Substitutions in a minibinder against an HTH LytTR-type protein

The target is an HTH LytTR-type domain-containing protein from Oscillatoriales.

Target sequence: MPKGSFAEYNATTATQITFYYDNGHDETFSIPIPSAELAPLLSQLLNQAWLTFHLVDQTVMINMAKVEKVELKPPVMELEGEGIFLNSQRVTALHRGAVGRFKVTE

Starting binder sequence: SEEEHKMAVLQFVIGYLESVIAEAARMAREPEAGESEEERRRRIRELLRSAFSWARRILRKYFGDQ

The two are predicted to dock like this:
Amino acid sequence: MPKGSFAEYNATTATQITFYYDNGHDETFSIPIPSAELAPLLSQLLNQAWLTFHLVDQTVMINMAKVEKVELKPPVMELEGEGIFLNSQRVTALHRGAVGRFKVTE
Amino acid sequence: SEEEHKMAVLQFVIGYLESVIAEAARMAREPEAGESEEERRRRIRELLRSAFSWARRILRKYFGDQ
């Protein structure tokens, strides 16, 4: 394994994709392409019924009908289309706290 | 290493293109409900065009265009 696989993850050379399955399990793969370069093919990848990863020691096939959420790191800022909202924030303090508006840490 | 990363990129591109070709074949066999043959042909053509355009650009970036 290259020394920099995870411990020295370089956002300019690779993209991490995490699949969250409807059984509560999740799996993360490293794609050796920067997220900006991955953007044009994401729609096609995520619309396939089965997604296949050829790893060094195995082939993994993912039933996309069983995937509830996909996360990509670093962000894919070049993603286009309807339903895409730039500069969004996760509002966990408001949801969790329930004390007026969420608290800004300033 | 740089050479190991380039080979990983190549393997990824090949696998992606193989999956795209398999998807195109599936689309040719299984039209969507209410889809005309021309709409299906157009979807297949666009899928292949965009995938190969992307692959060519990526390989040029990592291996140099020659």

None of these binders has been made or assayed, and all structures and outcomes are computed predictions.

The first variant is Ser19Thr + Arg57Tyr + Ile58Arg. Ser19, in the binder's first helix, grazes target Gln48, while in the second helix Arg57 forms a salt bridge with target Glu37 and Ile58 rests against the same glutamate. The variant comes out behind the starting design in the prediction, with no reliable placement on the target. Losing either contact with Glu37 could be responsible, but the substitutions cannot be judged separately. The starting design remains the incumbent, the best design so far and the one on which the next variant is built.

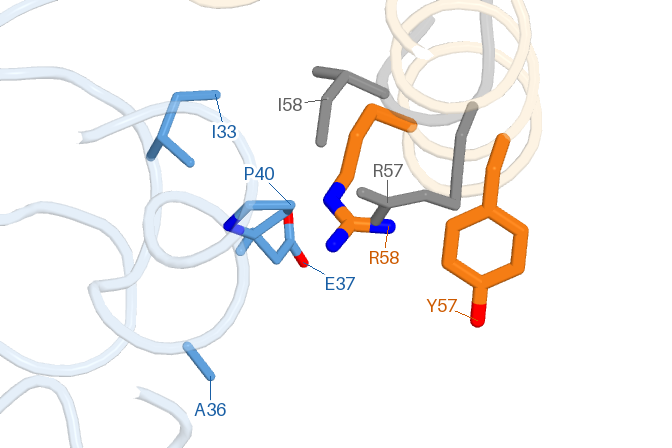
Ile58Arg and Arg57Tyr near target Ile33, Glu37 and Pro40, with old side chains in gray, new ones in orange and target residues in blue. Each close-up shows one of several predicted models, with close polar atoms joined by dashes; the discussion ignores those that don't recur across predictions.

In Val9Leu + Ser19Val + Lys61Ile, the original valine lies against target Pro32 and Ile33, the serine brushes target Gln48, and the lysine pairs with target Glu37. Together the substitutions are predicted to destabilize the complex, and they are dropped. No clear binding mode emerges, so crowding by the leucine and loss of the salt bridge are only possible explanations.

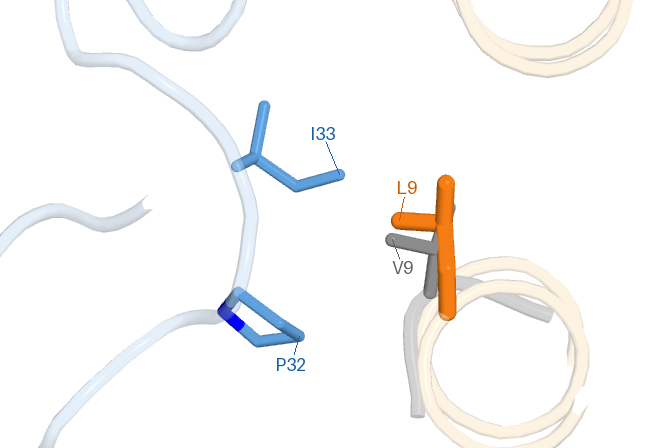
Val9Leu, overlaid on the incumbent's pose, beside target Pro32 and Ile33.

Leu47Ala trims a second-helix side chain that leans on target Gln44. The prediction is about level, and the incumbent stays. Ala47 makes a backbone hydrogen bond with Gln44. Elsewhere some contacts appear, such as binder Phe12 with target Phe53, and others vanish, such as binder Trp54 with target Pro40. The bulk of the leucine seems dispensable.

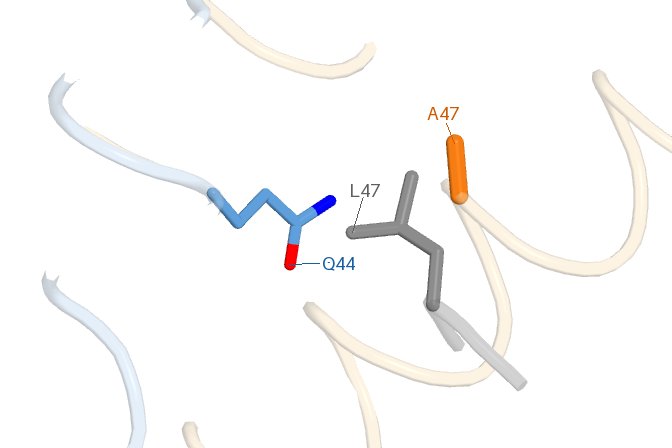
Leu47Ala next to target Gln44.

Phe12Tyr adds a hydroxyl to a first-helix ring nestled among target Ile31, Pro32, Ile33 and Leu38. This variant falls behind in the prediction and has no dependable bound structure. The target patch is nonpolar, so the hydroxyl probably has to shed water without finding a good hydrogen-bond partner in return.

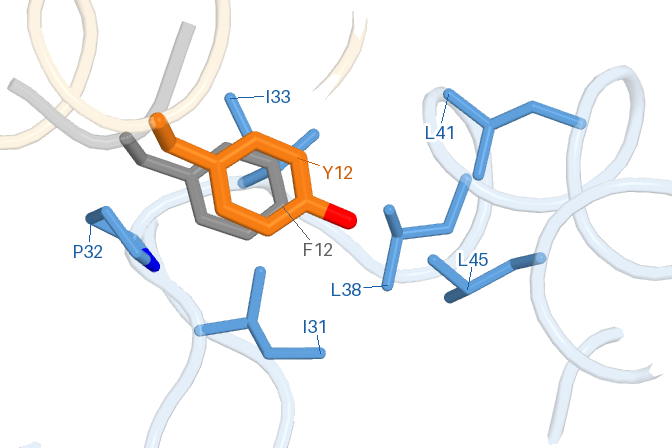
Phe12Tyr among target Ile31, Pro32, Ile33, Leu38, Leu41 and Leu45.

Glu18Met replaces a first-helix glutamate that only skims target His54. Predicted stability is essentially unchanged, and the glutamate is retained. The methionine finds no lasting contact with the target, which suggests that a nonpolar side chain has little to gain here.

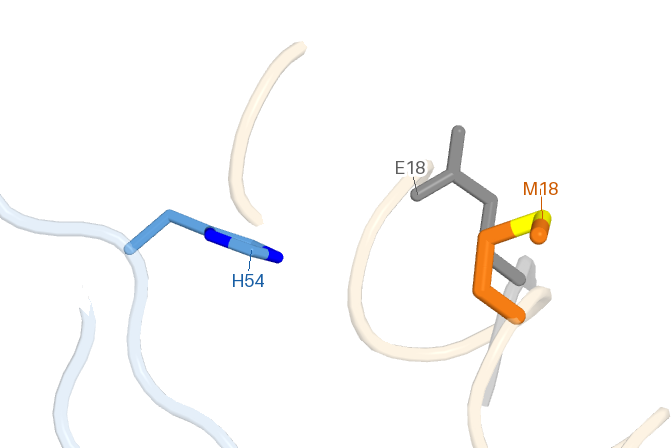
Glu18Met near target His54.

Tyr16Val + Ser19Gln + Glu23Gln alters successive turns of the first helix. Tyr16 lies on target Leu41 and Leu45 and hydrogen-bonds to target Gln44, Ser19 just reaches target Gln48, and Glu23 has no regular partner on the target. The variant comes out ahead in the prediction and becomes the incumbent, carrying all three substitutions forward.

Val16 keeps the contact with Leu41, and Gln23 lightly touches Gln48. Gln19 settles against target Leu51 and Thr52 and hydrogen-bonds to the backbone of Thr52, while binder Tyr62 now meets target Ile33. Plausibly the longer glutamine reaches a target strand that serine cannot, and the smaller valine lets the helix seat differently, but no single substitution can be credited.

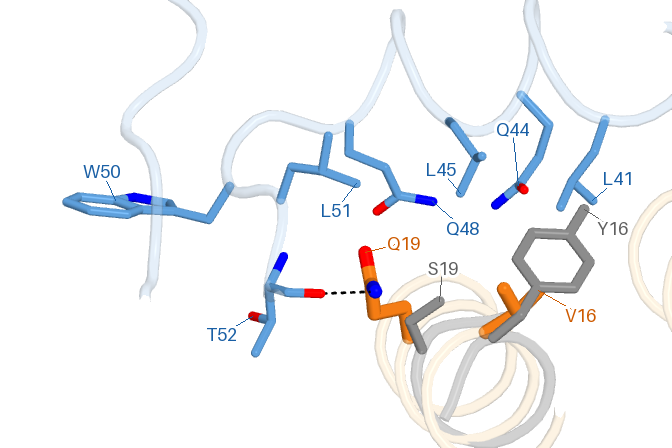
Ser19Gln and Tyr16Val with target Leu41, Gln44, Leu45, Gln48, Leu51 and Thr52.

Next comes Ala8Ser + Trp54His + Tyr62Lys. Ala8 in the first helix sits on target Pro32. In the second, Trp54 covers target Pro40 and Leu41 and hydrogen-bonds to the backbone of target Glu37, and Tyr62 touches target Ile33. The prediction puts this variant far behind the incumbent, without a convincing docked arrangement. Each substitution brings a more polar group to a nonpolar surface, a likely cost, though their shares cannot be separated here.

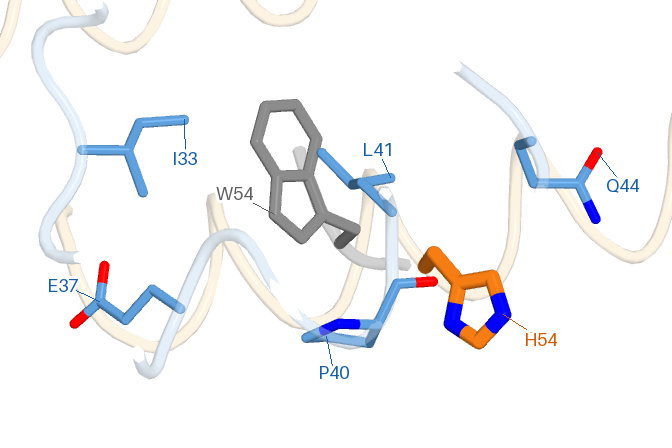
Trp54His with target Ile33, Glu37, Pro40, Leu41 and Gln44.

Phe12Arg exchanges the ring that contacts target Ile31, Pro32, Ile33 and Leu38 for a long, positively charged side chain. It is predicted to destabilize the complex greatly, and the binder finds no well-defined position. Burying a charge among these hydrocarbon groups is presumably even more costly than burying the hydroxyl of tyrosine.

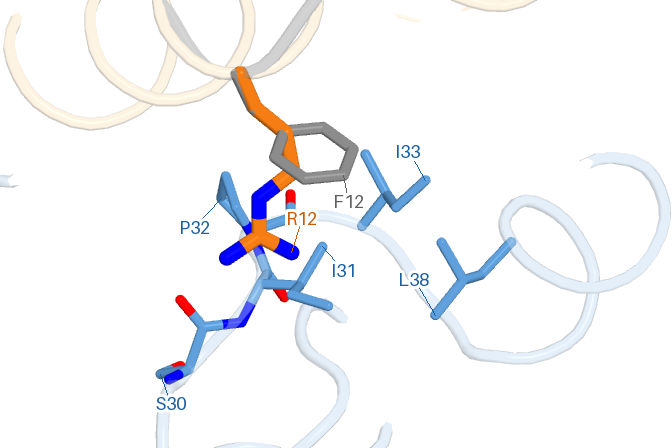
Phe12Arg, overlaid on the incumbent's pose, with target Ile31, Pro32, Ile33 and Leu38.

Ser50Arg changes a second-helix serine that hydrogen-bonds to target Gln44 in the starting design but has no persistent target contact in the incumbent. The substitution is predicted to stabilize the complex, and this variant is the new incumbent. Arg50 lies against target Leu41, with no salt bridge to the target. Arginine has a long aliphatic stem, which may cover part of the leucine while leaving the charged tip in water.

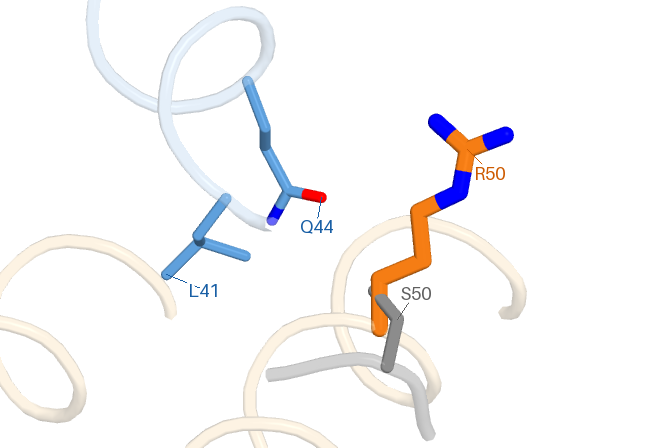
Ser50Arg beside target Leu41 and Gln44.

Glu18Pro removes a glutamate that, in the current incumbent, hydrogen-bonds to target His54. The variant comes out behind in the prediction. Pro18 has no sustained contact with the target, although binder Trp54 picks up target Pro40. The lost hydrogen bond may matter, but methionine is tolerated here in the starting design, so the likelier cause is proline itself, which lacks the backbone NH that a helix needs.

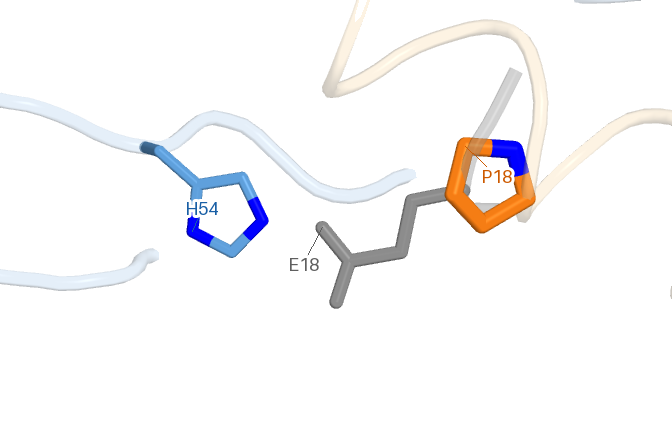
Glu18Pro near target His54.

Ala51Arg lengthens a second-helix residue that makes only glancing contact with target Leu41 and Gln44. In the prediction it lands far behind. Arg51 presses on both residues and hydrogen-bonds to Gln44, and binder Trp54 gains target Pro40, but binder Leu47 loses its packing against Gln44. New contacts need not be favorable on balance, and a large charged group may be wedging into a space suited to a methyl.

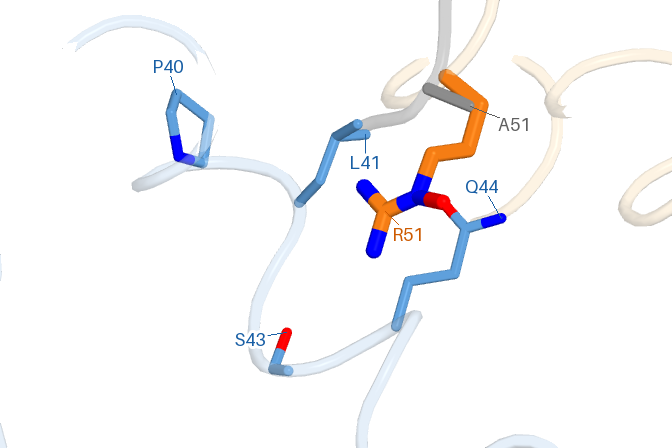
Ala51Arg among target Pro40, Leu41, Ser43 and Gln44.

Ala51Val puts a branched nonpolar residue at the same spot, at the edge of target Leu41 and Gln44. It is predicted to destabilize the complex, though less than arginine does. Val51 only grazes Leu41, and binder Gln23 gains a hydrogen bond to Gln44. These contacts do not explain the loss, but both results fit a preference for a small residue, and valine is also a poorer helix former than alanine.

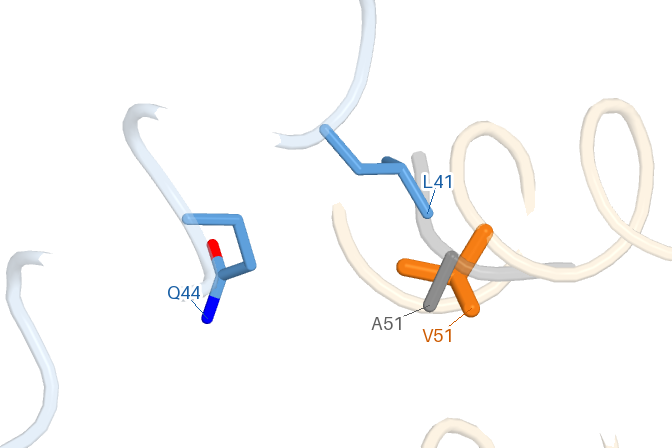
Ala51Val beside target Leu41 and Gln44.

Tyr62Ser acts near the end of the second helix, where the tyrosine now both rests on target Ile33 and hydrogen-bonds to target Glu37. A large destabilization is predicted, and the binder's placement becomes uncertain. Serine keeps a hydroxyl, but it is probably too short to reach the glutamate and has no ring to cover the isoleucine.

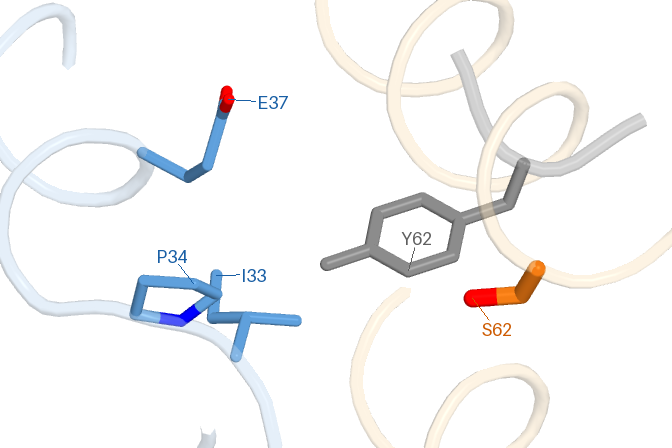
Tyr62Ser with target Ile33, Pro34 and Glu37.

One turn away, Ile58Thr replaces a side chain that fits against target Ile33 and Glu37. The variant trails the incumbent in the prediction. Thr58 scarcely reaches either residue. Threonine is branched like isoleucine but smaller and more polar, so the cost probably comes from lost nonpolar packing.

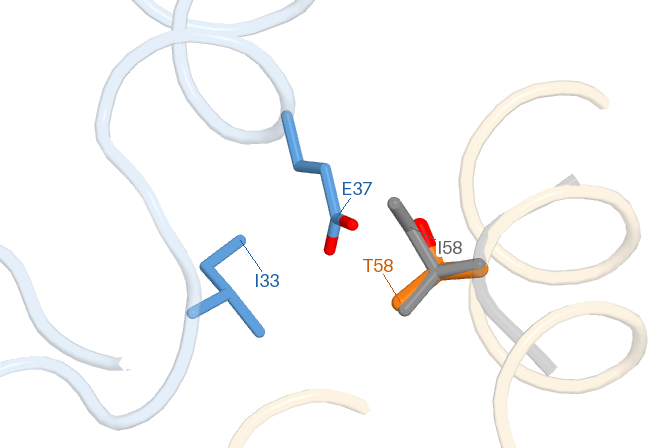
Ile58Thr next to target Ile33 and Glu37.

Tyr62Gln offers a flexible amide in place of the phenol that spans target Ile33 and Glu37. It comes out far behind in the prediction, with no trustworthy bound geometry. Glutamine is longer than serine and can also donate hydrogen bonds, so the two results suggest that a polar group is not enough without the broad, rigid ring.

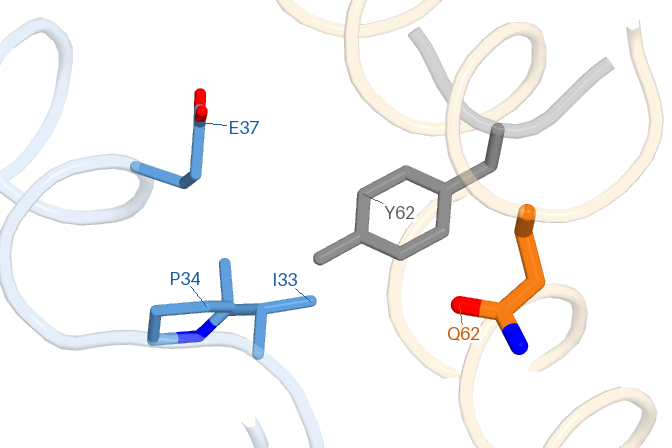
Tyr62Gln with target Ile33, Pro34 and Glu37.

Val20Pro changes a first-helix residue in marginal contact with target Gln44. The complex is predicted to be much less stable, and no definite binding mode is found. With so little direct contact to lose, the likely cause is distortion of the helix that presents binder Phe12, Val16 and Gln19.

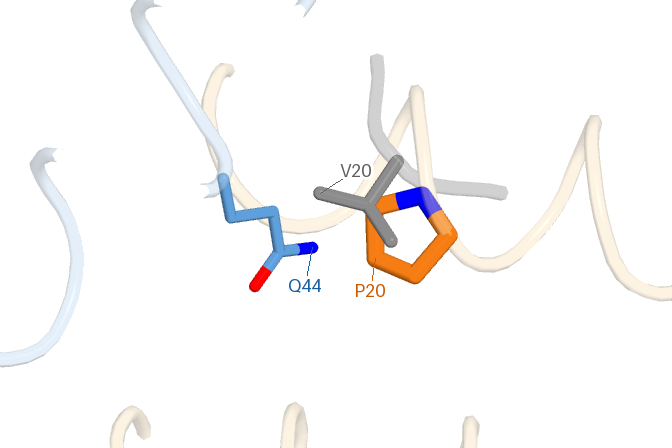
Val20Pro near target Gln44.

Phe12Lys places a flexible chain ending in an amine where the ring meets target Ile31, Pro32, Ile33 and Leu38. The prediction leaves it far behind and cannot place the binder reliably. Taken with tyrosine and arginine, lysine points to a patch that disfavors a polar group and tolerates a positive charge even less.

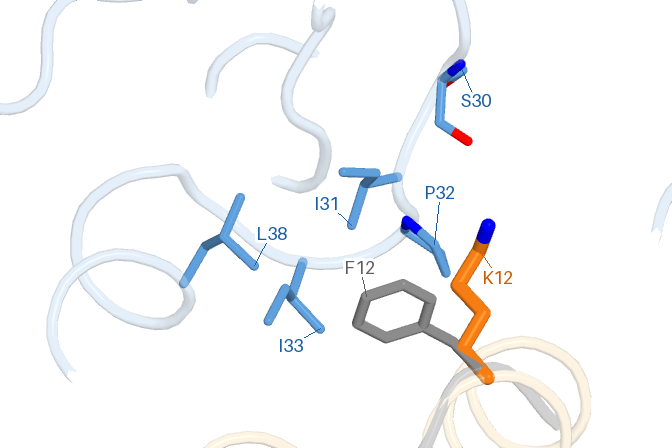
Phe12Lys, overlaid on the incumbent's pose, with target Ile31, Pro32, Ile33 and Leu38.

Leu47Gln puts an amide in place of a leucine that, in the incumbent, lies against target Gln44 and makes a backbone hydrogen bond with it. The variant comes out ahead in the prediction and takes over as incumbent. Gln47 keeps both interactions, and binder Ala51 now sits against target Leu41. Since alanine at position 47 makes little difference in the starting design, removing leucine is unlikely to be the whole explanation. Glutamine may suit its polar neighbor while letting the helix settle closer, though the contacts change too little to be sure.

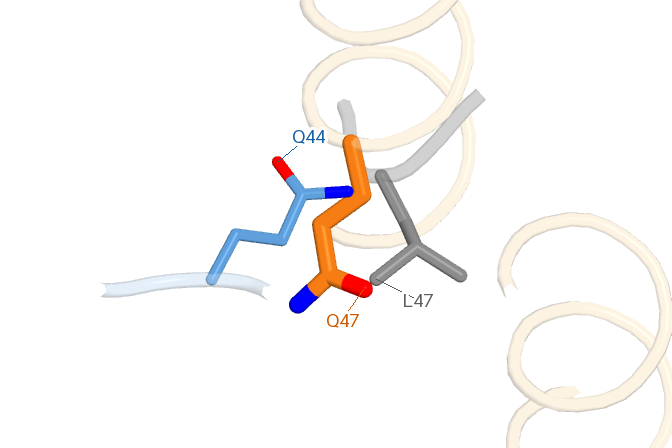
Leu47Gln next to target Gln44.

This last incumbent is the best design overall. It carries Tyr16Val + Ser19Gln + Glu23Gln + Leu47Gln + Ser50Arg and comes out far ahead of the starting design in the prediction, with a confidently modelled interface.

Final binder sequence: SEEEHKMAVLQFVIGVLEQVIAQAARMAREPEAGESEEERRRRIREQLRRAFSWARRILRKYFGDQ

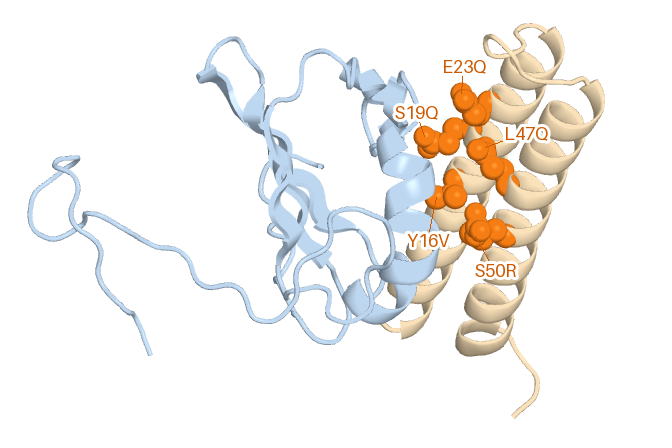
The whole final complex, with the target in pale blue, the binder in pale orange and the side chains that differ from the start as orange spheres.

The predictions favor a binder that covers the target's nonpolar surface with two intact helices. On the first, they favor phenylalanine at position 12 against target Ile31, Pro32, Ile33 and Leu38, with binder His5, Ala8 and Val9 gathered around the same proline. Val16, which ends up on target Leu45, and Gln19, which hydrogen-bonds to target Gln48 and the Thr52 backbone, are favored as a set with Gln23.

On the second helix, the predictions favor an aromatic Tyr62 and a nonpolar Ile58 over target Ile33 and Glu37, a long Arg50 and a small Ala51 against target Leu41, and a polar Gln47 beside target Gln44. Binder Trp54 hydrogen-bonds to the Glu37 backbone and covers Leu41, and binder Lys61 forms a salt bridge with Glu37. Both seem worth keeping, although neither is varied alone. The changes to avoid are polar or charged groups at position 12, larger side chains at 51, smaller polar residues at 58 or 62, and proline within the first helix.